# A nanobody on the helices of an MntA antitoxin

An aspartate on one of the target's helices draws a cluster of polar side chains from the starting nanobody. The target is an MntA family adenylyltransferase antitoxin, from a type VII toxin-antitoxin system of an unclassified Pseudoalteromonas. Every structure here is modelled, so each effect on binding is a prediction and not a measurement.

Target sequence: MIEKEKIIVQCLREKIPTLTLVYLFGSRADGSNTTKSDYDVAILTSQPLDNYQRFTIAQELAIRLDCDVDLVDLRQASTVLKMQVASTGRLLFGEKIEDDTFSAAAYSMYAHLQEQRRDVVDAYIQGVKDE

Starting nanobody: EVQLVESGGGLVQPGGSLRLSCAASGRTISDYIMGWFRQAPGQEREFVALISRSGDVTDYSDSAKGRFTISRDNAKNTVYLQMNSLKPEDTGVYFCAAIRLRGGPRMYWGQGTQVTVSS

Predicted starting complex, target first:
């Protein structure tokens, strides 16, 4: 794990006692980054994290890294974003079982979302026919 | 690449049971989320059941909940779907899927096994 990634994990663990997972995602995770690229960091916590607290932690990370930081709270993230993190992210901190649980839940939510969309389209088509 | 072969399909009366098996080769399934999907004629493939890599997390479609149970045996490189209280609506081809999310989502499919529920 490179030095900047150690800084991210250390800062987050200091500030968030309920931290369970940290992912790096985006260009820094897939290696397409430049030296000026943002750090896209996603976290999961066992208890809800206050949005103002998350904002202030992101600002401290940006100072320590000398780089913009986007700090994503996976509890609040969309299904699409959860899937992006699970599929393209790199785990920086957390137990293997926690990573497995998050990844399976993200895919499950995605699969259910596709099922719900199908039902809505079918209902619309049936309503048009009855008119 | 992982290769998947489903078995256990057949003709069954409403209220009956079937147990589907999915034997994997080429790669161990321990690194894959495993799932079952089904497809009725003229319909898109739909989600049925999912099981995490460790087996600790399972999930089901609304139509499968309470009637179907997914399980995995990583030592035998095999995934199962126990289907109870079968209904005519469950008729279709059932596909086993191995799902790898890391490096972008990839789905690996078996050839499918036919399940027909009719009186």

Numbering runs sequentially along each chain and follows no antibody scheme. The aspartate is the target's Asp100, held by the binder's CDR2, while CDR3 lies against the target's Ser87 and Tyr107. Each design mutates the baseline, the best binder so far, and is compared with it.

## 1. Positions 33 and 54

Serine goes in place of Ile33 in CDR1, and asparagine in place of Ser54 in CDR2. Ile33 grazes the target's Ser103 and Ala104, while Ser54 hydrogen-bonds to Asp100 through both backbone and side chain. Following these mutations, the target is predicted to be bound less well than by the baseline. No reliable pose emerges, and the two effects cannot be separated.

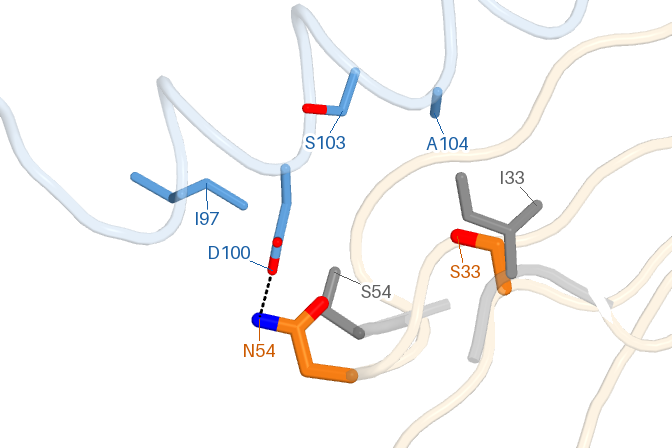
Serine at 33 and asparagine at 54 near the target's Ile97, Asp100, Ser103 and Ala104, with old side chains gray, new ones orange and target residues blue. These views use one predicted model apiece and draw its polar contacts as dashes; some don't hold up in repeat predictions, and the text doesn't count them.

## 2. Positions 53 and 57

In CDR2, asparagine stands in place of Arg53 and lysine in place of Val57. The arginine forms salt bridges with the target's Asp99 and Asp100, and the valine rests on Thr101 and Ala104. With this pair, modelled binding holds steady, and the baseline stays.

Asn53 only leans on Asp100, Lys57 keeps Thr101, and the binder's Ser54 loses its hydrogen bonds, while its Arg102 gains contact with the target's Ala86. The contacts do not explain why so much is lost so cheaply.

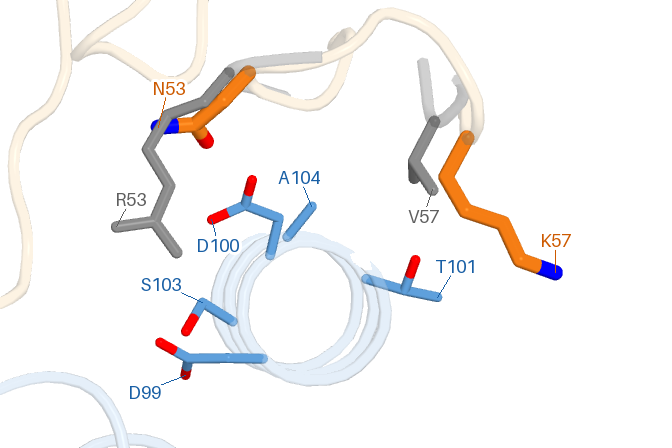
Asparagine at 53 and lysine at 57 with the target's Asp99, Asp100, Thr101, Ser103 and Ala104.

## 3. Position 59

Glycine in place of Asp59 removes a CDR2 side chain that hydrogen-bonds to the target's Ser108 and His112. The predicted call is far worse, and the design has no dependable pose. The carboxylate probably anchors this end of the interface, although glycine may also loosen the binder's strand.

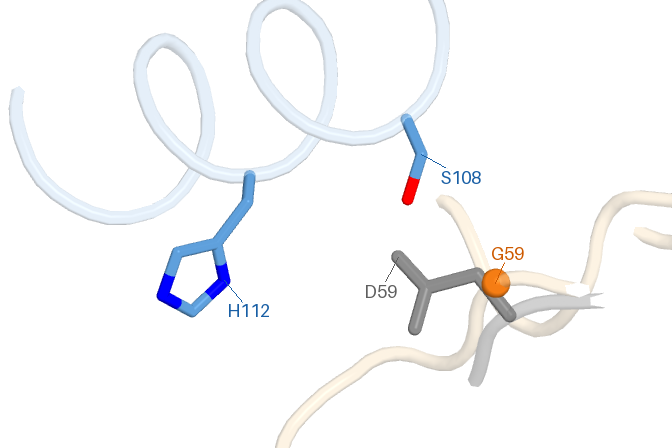
Glycine at 59 opposite the target's Ser108 and His112.

## 4. Position 52

Histidine is set in place of Ser52, whose hydroxyl bonds from CDR2 to the target's Asp100. This mutation greatly weakens predicted affinity, leaving the binder's placement uncertain. An imidazole can donate a hydrogen bond, but the ring may be too large for the space.

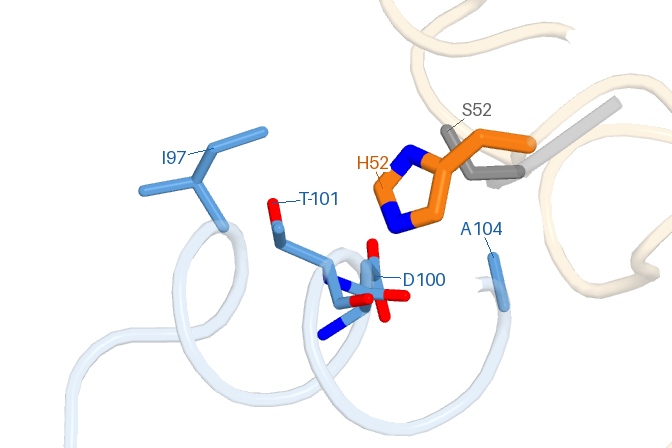
Histidine at 52 among the target's Ile97, Asp100, Thr101 and Ala104.

## 5. Position 33

Valine in place of Ile33 shortens the CDR1 side chain that brushes the target's Ser103 and Ala104. Following this mutation, the target is expected to be bound more weakly, and no trustworthy pose is found. Such light contact hardly explains the loss, but both designs that shrink this residue fall behind, so its bulk may support the neighboring loops.

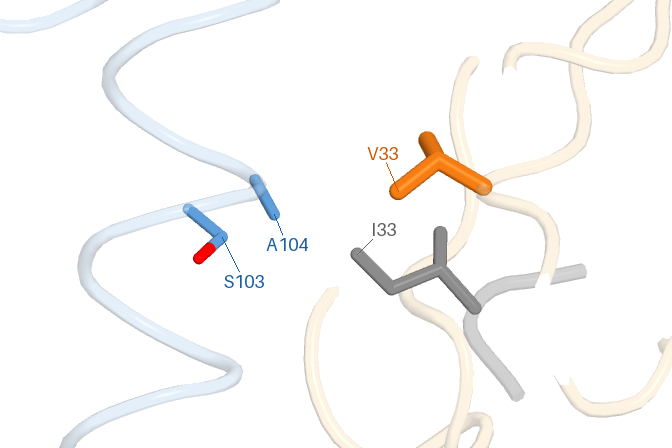
Valine at 33 beside the target's Ser103 and Ala104.

## 6. Position 107

Glutamate goes in place of the binder's Met107, a CDR3 residue in faint contact with the target's Tyr107. With glutamate, computed binding improves, and this design becomes the baseline.

Glu107 hydrogen-bonds to the tyrosine, and the framework's Glu44 gains a salt bridge to the target's Arg118. A carboxylate is a good acceptor for a phenolic hydroxyl, which likely gives it the edge over methionine.

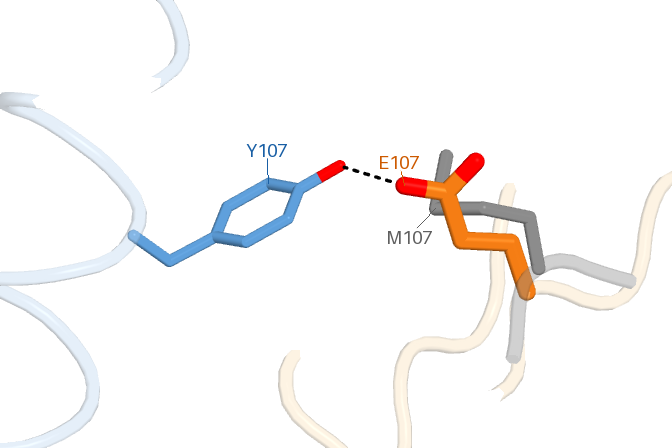
Glutamate at binder position 107 with the target's Tyr107.

## 7. Positions 101 and 107

In CDR3, valine stands in place of Leu101, and methionine returns in place of Glu107. The leucine lies against the target's Met83, Ala86, Ser87, Ser103 and Tyr107, and the glutamate bonds to that tyrosine. The modelled verdict is far worse.

The binder shifts. Both new residues make only glancing contacts, the binder's Asp59 releases the target's His112, and the Arg118 salt bridge disappears. Fresh packing elsewhere does not make up for this. The reversion surrenders the previous gain, and valine's shorter reach probably adds to the cost.

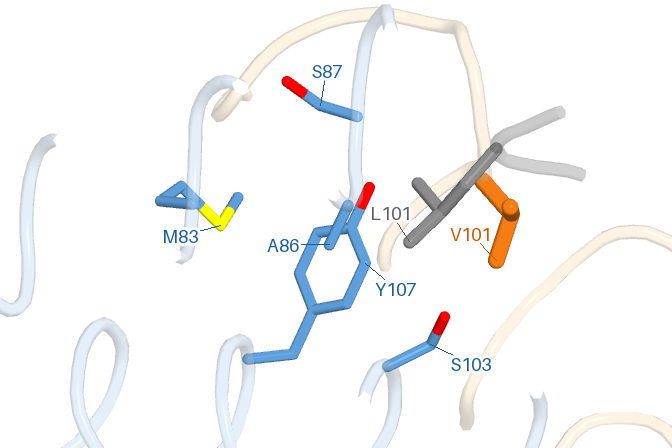
Valine at 101 with the target's Met83, Ala86, Ser87, Ser103 and Tyr107.

## 8. Position 52

Arginine in place of Ser52 puts a positive charge where the hydroxyl bonds to the target's Asp100. Expected affinity drops sharply, and the model settles on no convincing pose. Opposite charges attract, but a side chain this long probably finds no room here.

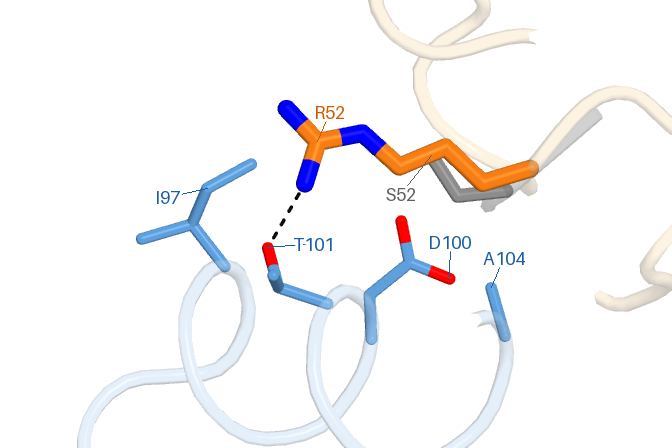
Arginine at 52 among the target's Ile97, Asp100, Thr101 and Ala104.

## 9. Position 50

Lysine goes in place of Leu50, a CDR2 residue pressed against the target's Tyr107 and Ser108. Following this mutation, the target is predicted to be bound far less well, with no credible pose. The likely cost is burying a charge where leucine supplies a nonpolar surface.

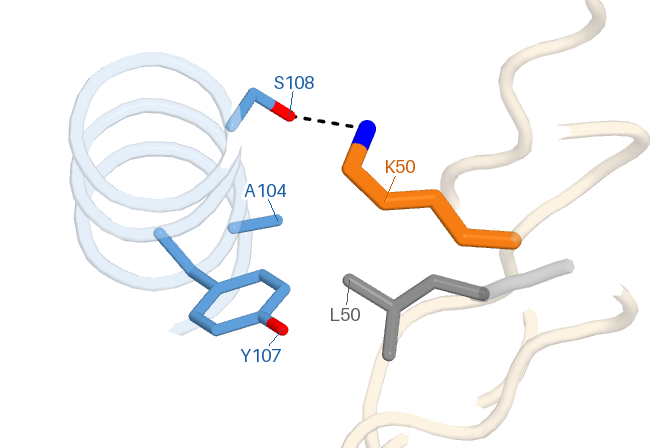
Lysine at 50 facing the target's Ala104, Tyr107 and Ser108.

## 10. Position 52

Asparagine in place of Ser52 offers the target's Asp100 an amide instead of the hydroxyl bonded to it. With asparagine, modelled binding weakens.

Asn52 keeps the bond and also presses on Asp100. The binder's framework gains contacts with Ala111 and His112, but its Ser54 loses the side-chain bond to Asp100, its Asp56 leaves Ile97, and the Arg118 salt bridge goes. Even modest extra bulk seems to displace the loop, which fits the heavier losses with histidine and arginine.

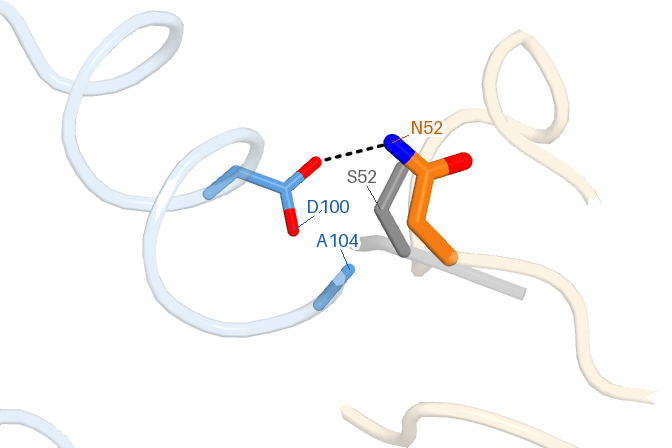
Asparagine at 52 with the target's Asp100 and Ala104.

## 11. Position 105

Leucine is set in place of Pro105, a CDR3 residue that just reaches the target's Ser87. The computed call is better, and leucine joins Glu107 in the baseline.

Leu105 packs against the target's Tyr107 and Tyr110, and the framework's Phe47 gains contact with Ala111. Covering aromatic rings with a nonpolar side chain plausibly drives the gain. The salt bridge from the binder's Glu44 to Arg118 is lost, so it appears dispensable.

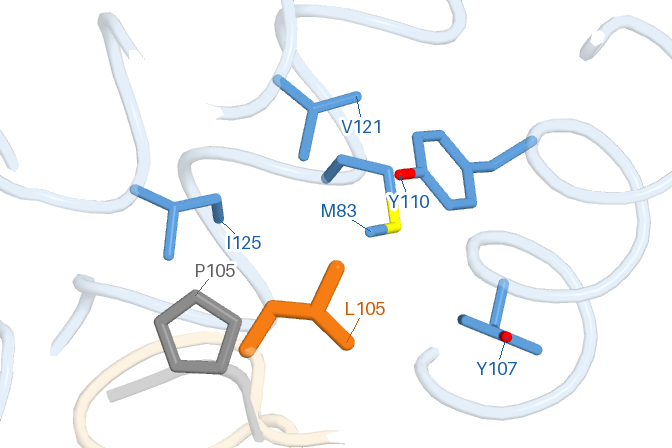
Leucine at 105 with the target's Met83, Tyr107, Tyr110, Val121 and Ile125, the old binder laid onto the new pose.

## 12. Positions 56 and 105

Glutamate goes in place of Asp56, which touches the target's Ile97 from CDR2, and methionine in place of Leu105, which lies on Tyr107 and Tyr110. The pair leaves predicted affinity about as it is, and the baseline stands. Each new residue keeps its predecessor's partners, suggesting that both positions accept similar chemistry in a different shape.

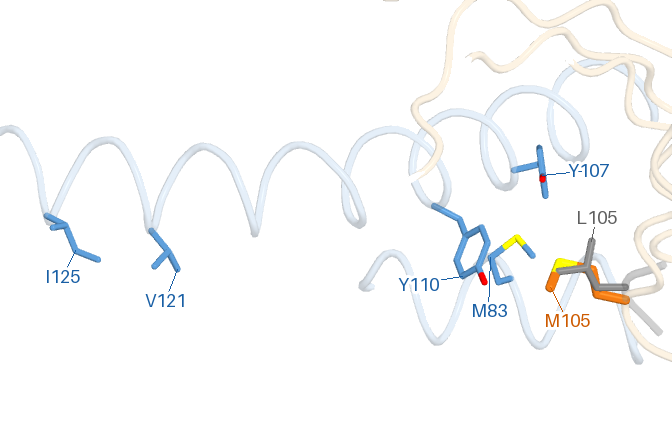
Methionine at 105 with the target's Met83, Tyr107, Tyr110, Val121 and Ile125.

## 13. Positions 54 and 102

Isoleucine stands in place of Ser54, which hydrogen-bonds to the target's Asp100, and glycine in place of Arg102 in CDR3. In the baseline, that arginine bonds to the backbone of the target's Val85, Ala86 and Gly89 and pairs with Asp99. Following these mutations, the target is expected to be bound better, and both are carried forward.

Ile54 keeps the backbone bond to Asp100 and adds packing against it, Lys96 and Ile97. Gly102 bonds backbone to backbone with Ala86 and Ser87. The binder's Leu101 leaves Tyr107, and its Asp56 now sits near the like charge of Asp100. Added nonpolar contact and a closer-fitting loop may each help, but neither is tested alone.

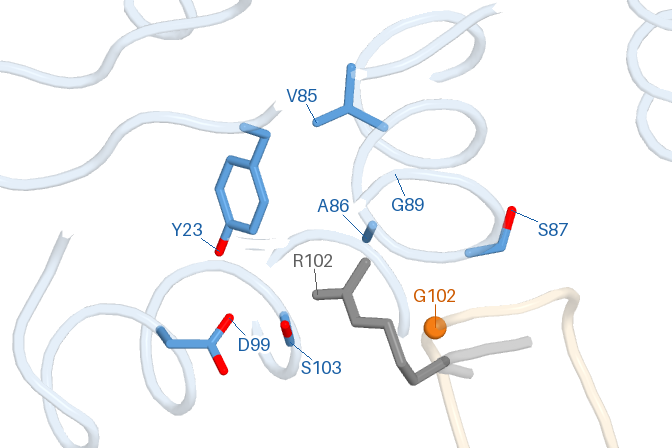
Glycine at 102 with the target's Tyr23, Val85, Ala86, Ser87, Gly89, Asp99 and Ser103.

## 14. Position 101

Asparagine goes in place of Leu101, now packed against the target's Ala86, Ser87 and Ser103. With this mutation, computed binding weakens greatly.

Asn101 bonds to the backbone of Ala86 and still touches Ser87, but the binder's Gly102 and Gly103 lose their backbone bonds to Ser87. Taken with the valine design, this suggests that leucine's length and nonpolar bulk seat the loop.

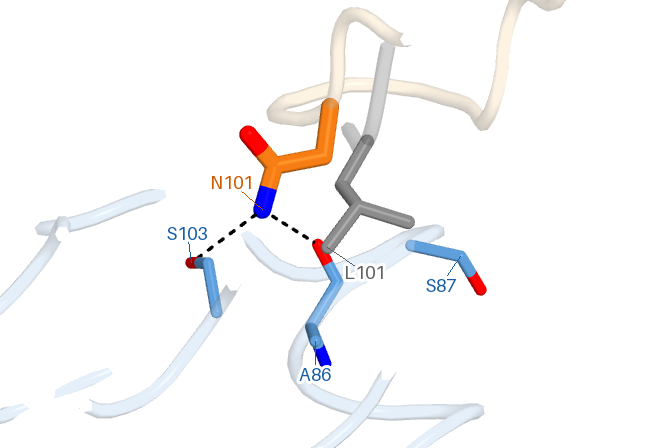
Asparagine at 101 with the target's Ala86, Ser87 and Ser103.

## 15. Position 57

Threonine in place of Val57 adds a hydroxyl to the side chain resting on the target's Thr101 and Ala104. The prediction shows no real difference, so valine stays. Thr57 keeps only Ala104, while the binder's Asp56 is no longer close to Asp100. Since the lysine design also holds level, the position appears tolerant.

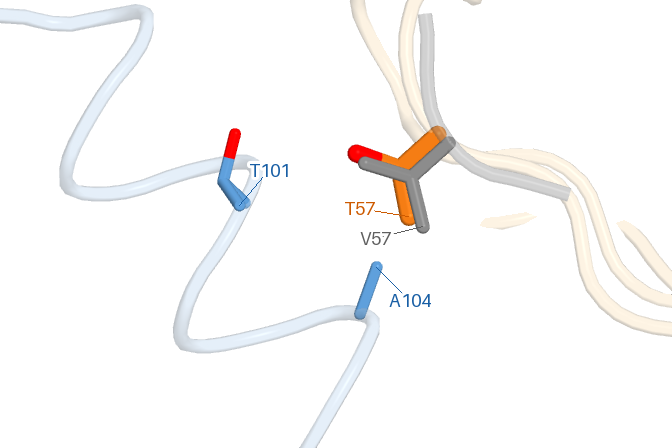
Threonine at 57 with the target's Thr101 and Ala104.

## 16. Positions 102 and 105

Asparagine goes in place of Gly102, whose backbone bonds to the target's Ala86 and Ser87, and threonine in place of Leu105, which covers Tyr107 and Tyr110. Together they lower modelled affinity.

Asn102 merely skims Ser87. Thr105 leaves the tyrosines to touch Met83 and hydrogen-bond to Ser87, and the binder's Phe47 loses Ala111. Either the lost backbone bonds or the uncovered rings could be responsible.

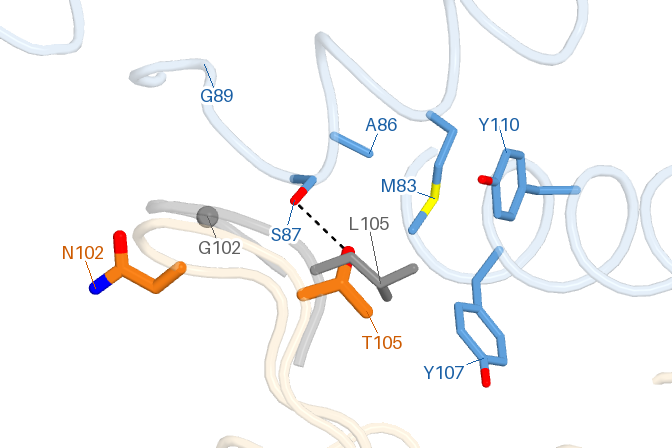
Asparagine at 102 and threonine at 105 with the target's Met83, Ala86, Ser87, Gly89, Tyr107 and Tyr110.

## 17. Position 105

Histidine is set in place of Leu105, the residue lying on the target's Tyr107 and Tyr110. Following this mutation, the target is predicted to be bound less well. His105 rests on Met83 and Ser87 instead. Proline, threonine and histidine all miss the tyrosines, which suggests that reaching them takes a flexible, nonpolar side chain.

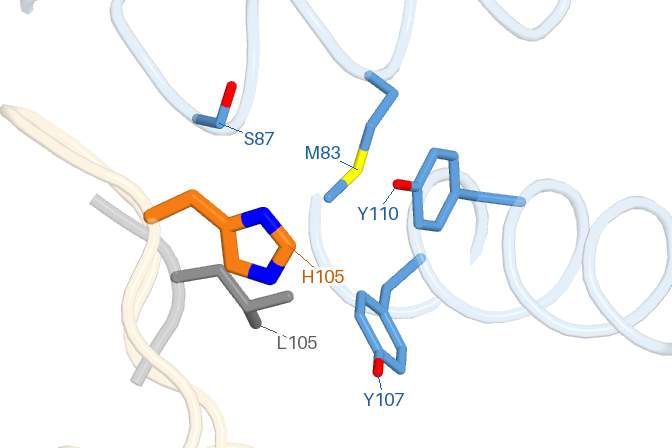
Histidine at 105 with the target's Met83, Ser87, Tyr107 and Tyr110.

## What the target wants from a binder

The best binder is design 13, which carries Ile54, Gly102, Leu105 and Glu107. It is predicted to bind far better than the starting nanobody, and its interface is modelled with confidence.

Final nanobody: EVQLVESGGGLVQPGGSLRLSCAASGRTISDYIMGWFRQAPGQEREFVALISRIGDVTDYSDSAKGRFTISRDNAKNTVYLQMNSLKPEDTGVYFCAAIRLGGGLREYWGQGTQVTVSS

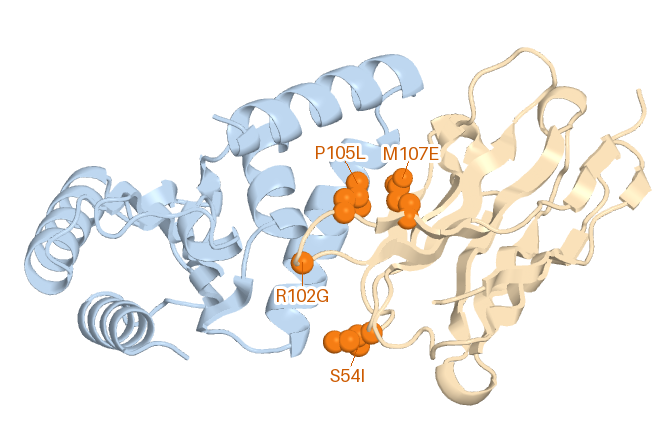
The final complex, with the target pale blue, the binder pale orange and the side chains that differ from the start as orange spheres.

In CDR2, the predictions favor a small serine at 52 for the target's Asp100, a nonpolar leucine at 50 against Tyr107 and Ser108, and an aspartate at 59 to bond with Ser108 and His112. Positions 53, 56 and 57 look more forgiving, and CDR1 does best with isoleucine kept at 33.

In CDR3, they favor leucine at 101 to seat the loop on the target's Ala86 and Ser87, leucine or probably methionine at 105 to cover Tyr107 and Tyr110, and glutamate at 107 to accept a hydrogen bond from Tyr107. Isoleucine at 54 and glycine at 102 are favored as a pair.

They argue against added bulk at 52, a positive charge at 50, a smaller residue at 33 and loss of the side chain at 59. They also disfavor polar residues at 101 or 105, where a new hydrogen bond does not appear to repay the packing it replaces.